The target is a DUF961 family protein from Staphylococcus.

Target sequence: MDLVVDFEKTFGEINFLGKEEKEVTKPTSDGGYTKTGEKFYKYTLASEVTGKDIVVKCDKEHEFKRFEPVKLVNGTVKPYVQNSGNFSMVNFSINAEDITSAGASSVDSVPNSKSQSK

Starting binder: NRNRRMMRILRRYGVTLAILESDDMRAIFNGDGSVTARRPDGTPDPSLARALAEMFRVFFGLPPQ

Here is the predicted structure of the unmutated complex.
């Protein structure tokens, strides 16, 4: 089941921290899994409200600046169960159709520092 | 332990692990932090709704209401 969530109201401002490329696997009609060669991305985002990182899965690749404010397009949360030996764990995965910049970084007026260009 | 807290919530509301992975259950996280949940026949499932709301807050570390 998917939870419909308003991420901005729930998590406040979220900021880009990092991106990790992953390979898509899909169940086959014979009950197995296969690597598809397709990619998706796990975005690690800081949440102002929680003070913790959240991980969002998205098929689309973007290049954000570290700490750039972002927003989720059609974000959903899915509860799922992981079994590990004798233990079951409940997790929530976050998916988004897209992730876009929420900042006003389109302004080119750099205050004075290009120390990143050393 | 976060998972231990969430498992206690499931027991409190009588929610099974299989229900969490059901494709035919529907839930909406409302803007006030509550959850609306429905069975496949469209009837409300208030126990599931309460369990999801509490587990969601525990998992994501949301502030109390």

All structures and outcomes here are model predictions, and none has been tested experimentally.

## Mutant 1

R38W replaces an arginine in the binder's second strand that has no steady contact with the target. With this edit, the binder may well bind far less avidly, as predicted, than the starting design, which is the first reference. The model cannot place the mutant reliably, and the contacts do not explain why.

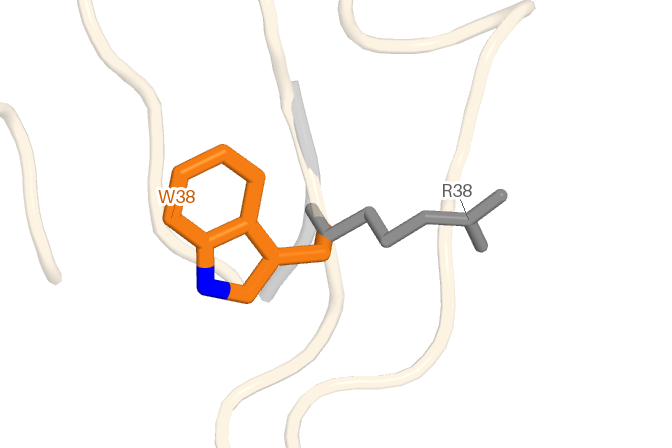
R38W is overlaid on the earlier pose, with the old side chain gray and the new one orange; target residues, blue in close-ups, are too distant to appear. These views use one predicted model apiece and draw its polar contacts as dashes; some don't hold up in repeat predictions, and the text doesn't count them.

## Mutant 2

In L10Y+L17R+F29Y+L62H, the original L10 grazes target V90, L17 rests on V81, F29 pairs with the V4 backbone and touches V5, and loop residue L62 covers T10 and F11. With these edits in place, the binder is predicted to underperform the reference by far. No dependable complex emerges. Polar replacements for the leucines may spoil hydrophobic packing, but no edit is isolated.

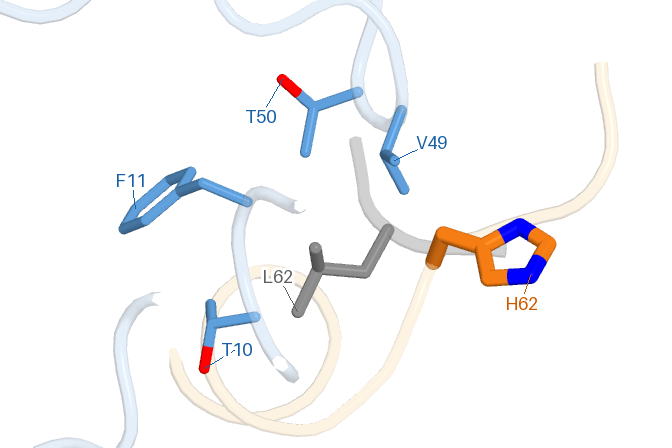
L62H is shown with target T10, F11, V49 and T50.

## Mutant 3

F59Y adds a hydroxyl to a ring in binder helix 3 that lies against target N91 and F92. Predicted affinity shows no real departure from the reference. The tyrosine keeps that packing and hydrogen-bonds to target N91 and the F92 backbone, while binder M55 loses F92. The new bonds may only repay the cost of removing water from the hydroxyl.

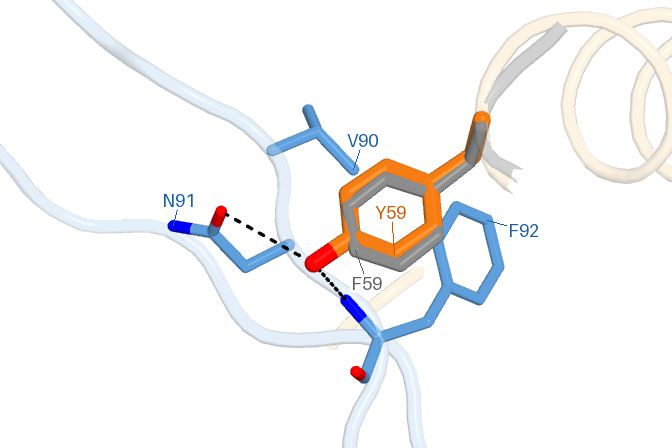
F59Y is shown with target V90, N91 and F92.

## Mutant 4

I19A+E21D+L48A+M55E alters binder helices 2 and 3. I19 grazes target M1 and L48 packs against it, E21 hydrogen-bonds to the target's V81 backbone, and M55 touches its F92. The computed binding call is a large loss, with no reliable pose. Trimming hydrophobic side chains near target M1 and putting a charge beside F92 are plausible causes.

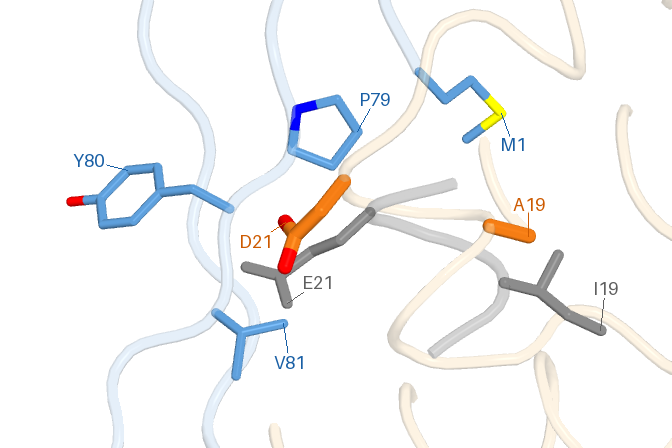
E21D and I19A appear with target M1, P79, Y80 and V81.

## Mutant 5

L20I+E21R+A27T+I28V changes binder helix 2, where L20 touches target V90 and E21 meets V81, and strand 1, where A27 and I28 contact target V4. As modeled, the set appears to leave binding essentially unaffected, so the reference stays. I20 packs against target P79, Y80 and V81, R21 keeps V81 without the hydrogen bond, and V28 makes only glancing contact. T27 retains the backbone pairing, which probably depends little on a small side chain's identity.

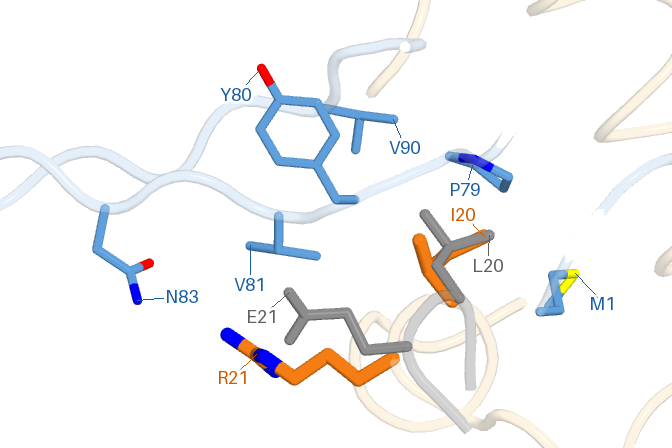
L20I and E21R appear with target P79, Y80, V81 and V90.

## Mutant 6

L17M+E21W+F59L+L62H replaces the binder's L17 and E21 at target V81, F59 at N91 and F92, and L62 at T10 and F11. In this variant, the binder's predicted hold is much weaker, and its position is uncertain. L62H recurs from mutant 2, making it a suspect, though the bulky tryptophan or the lost ring could also matter.

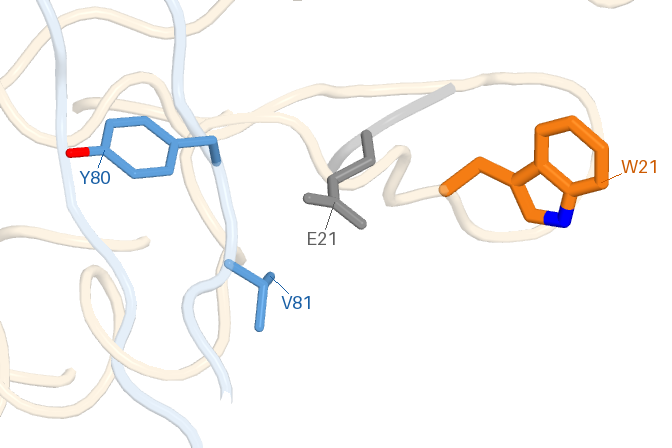
E21W is overlaid on the earlier pose beside target Y80 and V81.

## Mutant 7

In N3A+L17G+I28K+F59W, the original N3 in helix 1 hydrogen-bonds to the target backbone at S88 and V90. Binder L17 touches target V81, I28 touches V4, and F59 touches N91 and F92. With these edits, the binder is expected to bind far less avidly. No convincing pose is found. Glycine may destabilize helix 2, or tryptophan may crowd the site of F59.

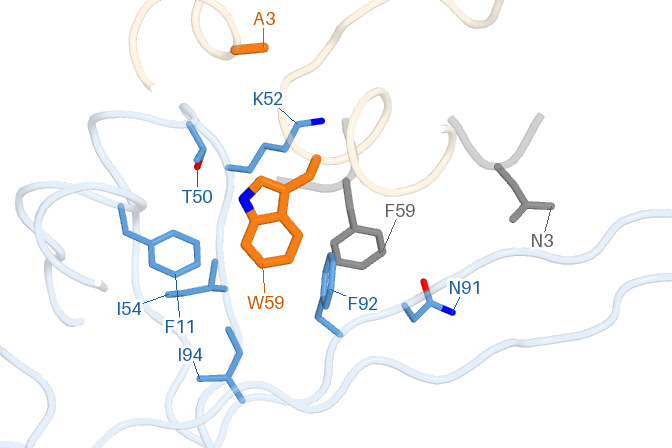
F59W and N3A are shown in a view including target F11, I54, N91, F92 and I94.

## Mutant 8

N3G+E21M+F29T+L48M changes the binder's N3 at target S88 to V90, E21 at V81, F29 at V4 and V5, and L48 at M1. With these in place, the binder roughly matches the reference in prediction, and the edits are not kept. G3 loses the asparagine's hydrogen bonds, M21 shifts to target P79 and Y80, and M48 stays on M1. T29 keeps the strand pairing and adds bonds to the target backbone at V4 and D6, so gains may offset losses.

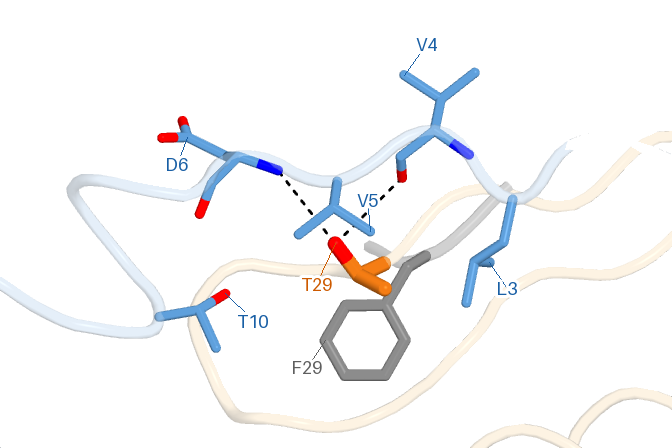
F29T is shown with target L3, V4, V5, D6 and T10.

## Mutant 9

A27F+M55Y+F59S+F60Y edits binder A27, paired with target V4, and the helix 3 face that meets target F92. There, F60 also reaches target F11, I54, V77 and I94. Predicted affinity shows a steep decline from the reference, and the complex is poorly defined. A hydroxyl may be unwelcome among the nonpolar neighbors of F60, although the other size changes could be equally responsible.

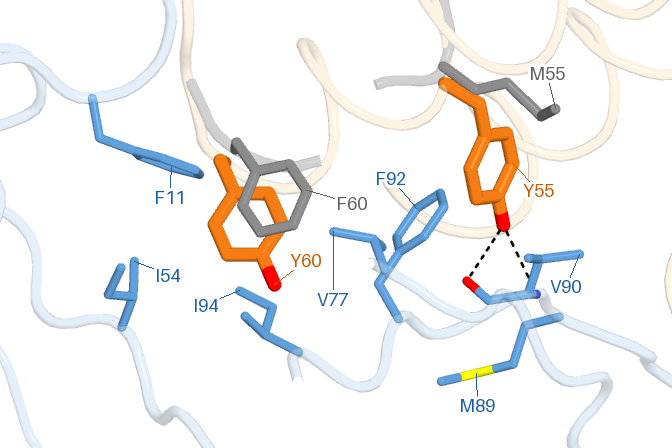
F60Y and M55Y appear with target F11, I54, V77, F92 and I94.

## Mutant 10

F29Y alone modifies the binder strand 1 residue that pairs with target V4 and packs against V5. The computed binding call is a large gain, and this mutant becomes the reference. Y29 keeps both contacts and also reaches target T10. Tyrosine probably suits a site that runs from nonpolar valine to polar threonine. The loss in mutant 2 therefore likely comes from its other edits or their combination.

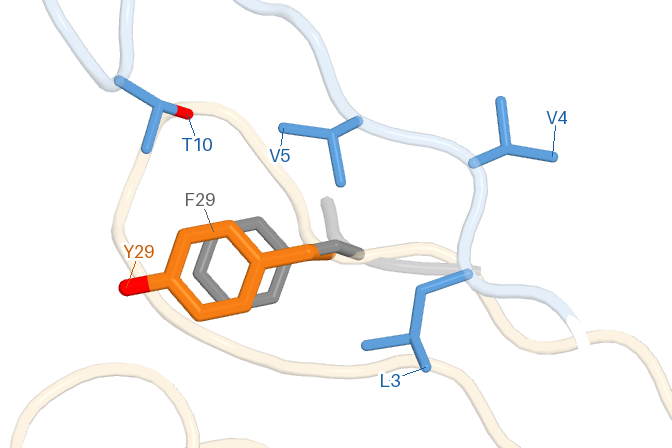
F29Y is shown with target L3, V4, V5 and T10.

## Mutant 11

In L17D+E21D+I28T+V35A, the original L17 and E21 rest on target V81, I28 now only grazes V4, and V35 in strand 2 has no steady contact. As modeled, the set appears to enhance binding, and it joins F29Y in the new reference.

The new residues hardly touch the target. Elsewhere, binder M7 and L10 settle on target V90, while L20 leaves it and forms a backbone bond with target M1. Binder M25 and F60 lose target M1 and V77, respectively. The benefit may come from this reseating, but no single edit can be credited.

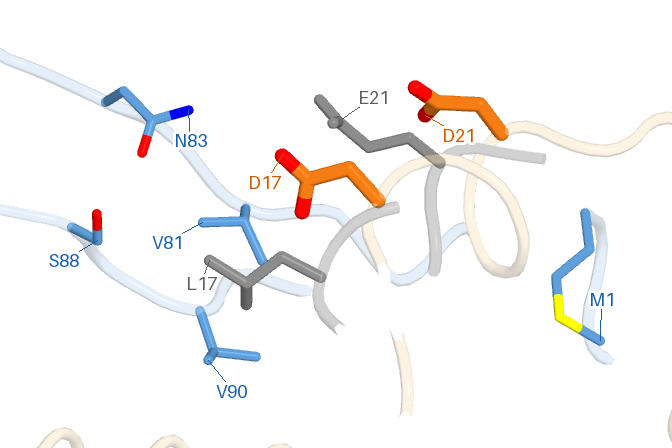
L17D and E21D appear with target M1, V81, N83, S88 and V90.

## Mutant 12

N3Q+A27V+Y29L+M55E changes binder N3, bonded to target S88 and V90, and M55, on target F92. A27 and Y29 pair with the target's first strand, with Y29 also touching T10. In this variant, the binder's predicted hold is much weaker. Strand pairing survives, but Q3 lacks the hydrogen bonds, L29 misses T10, and E55 has no steady contact. Backbone pairing alone seems insufficient, and M55E again accompanies a large loss, as in mutant 4.

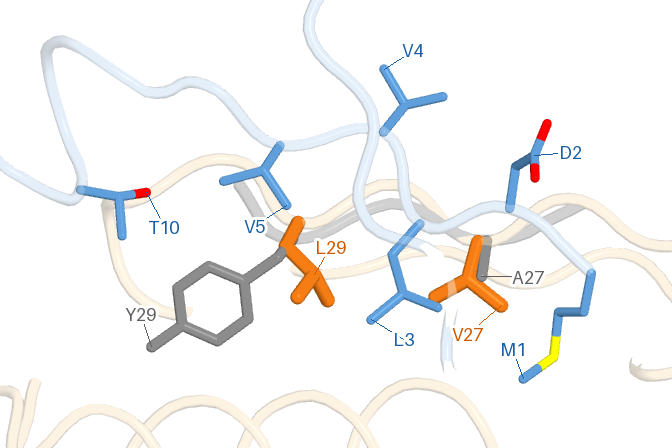
Y29L and A27V appear with target M1 to V5 and T10.

## Mutant 13

L62Q replaces the binder loop leucine that now lies on target T10 and T50. With this edit, the model suggests the binder may well bind far less avidly. Q62 makes no lasting contact, and binder M55 loses target F92. Leucine probably anchors the loop against the threonine methyl groups, whereas glutamine prefers water. This also strengthens the suspicion of L62H.

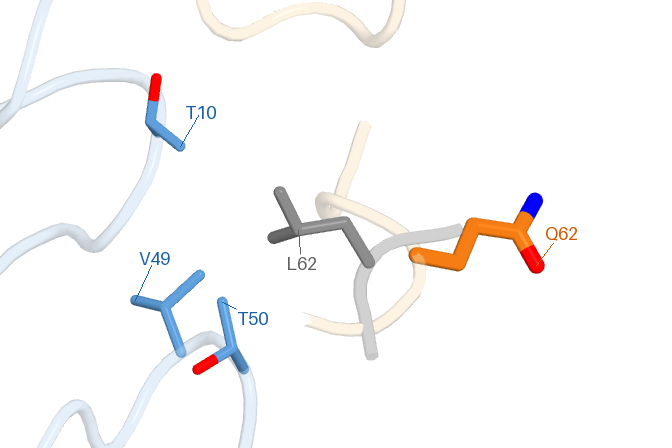
L62Q is shown with target T10, V49 and T50.

## Mutant 14

In D17F+N30Q+L52F+F59S, the original D17 grazes target V81 and N83, N30 grazes D6 and T10, L52 touches M1, and F59 covers N91 and F92. With these in place, the binder is predicted to fall far short of the reference. F17 gains target V81 and S88, Q30 and F52 keep similar contacts, and S59 retains only F92. Binder L10 loses target V90, and L20 loses M1 and Y80. The missing ring at 59 and a partial reversal of mutant 11's reseating may both contribute.

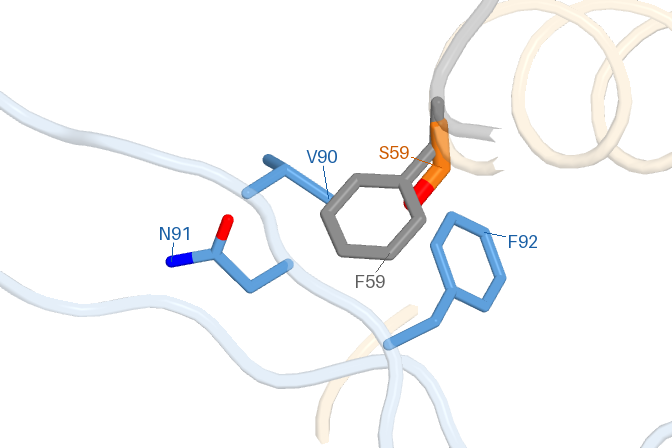
F59S is shown with target V90, N91 and F92.

## Mutant 15

F56V shrinks a binder helix 3 residue that contacts target L3, V5, T10, F11, V77 and F92. Predicted affinity shows a decline from the reference. V56 reaches only F92, although binder F60 regains target V77. Valine is probably too short to fill this largely hydrophobic pocket.

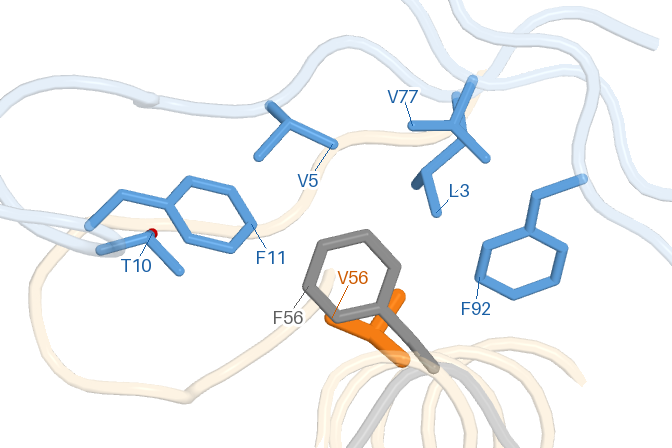
F56V is shown with target L3, V5, T10, F11, V77 and F92.

## Mutant 16

I19V+G31S+L48F+F56I edits the same pocket residue, along with binder I19 and L48 near target M1 and loop residue G31, which grazes target D6 and K9. The computed binding call is a large loss. I56 keeps only target L3 and F92, V19 loses contact, S31 meets K9, and F48 stays on M1. Binder L20 again loses target M1 and Y80. An underfilled pocket fits both edits at 56, though the accompanying edits may deepen this loss.

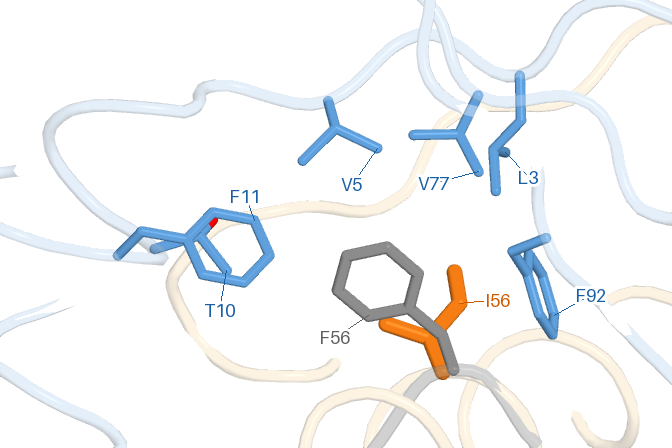
F56I is shown with target L3, V5, T10, F11, V77 and F92.

## What the target wants

The best design is mutant 11, carrying L17D+E21D+I28T+F29Y+V35A. It is predicted to bind far better than the start, with a confidently modeled interface.

Final binder: NRNRRMMRILRRYGVTDAILDSDDMRATYNGDGSATARRPDGTPDPSLARALAEMFRVFFGLPPQ

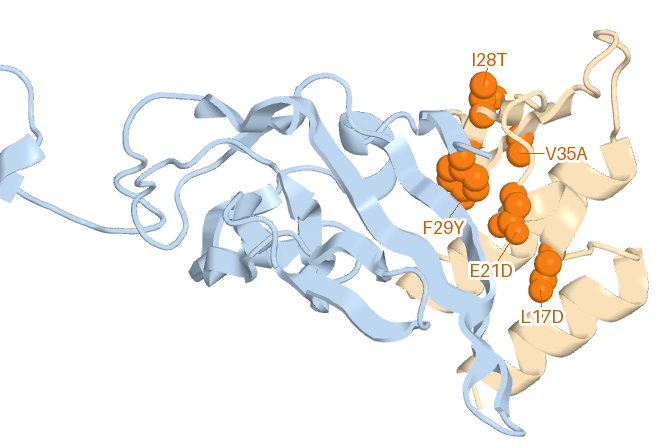
The final complex shows the target in pale blue, the binder in pale orange, and side chains that differ from the start as orange spheres.

The predictions favor a binder strand that pairs with target V4 and D6 through positions 27 and 29, beside a hydrophobic helix face. Single edits give the clearest preferences: tyrosine at 29 to reach target T10, phenylalanine at 56 to fill the pocket around target F11 and F92, and leucine at 62 against target T10 and T50. Position 59 accepts phenylalanine or tyrosine.

Combined edits suggest, less firmly, keeping binder M55 and F60 around target F92, and aliphatic or methionine side chains at 48 and leucine at 52 over target M1. Binder N3, M6, M7 and L10 hold the target's S88 to V90 stretch, while packing on target V81 from positions 17 and 21 appears dispensable.

The predictions argue against shrinking 56 or making 62 polar, and more tentatively against a charge at 55 or serine at 59. They also disfavor tryptophan at 38, even though that position lies outside the interface.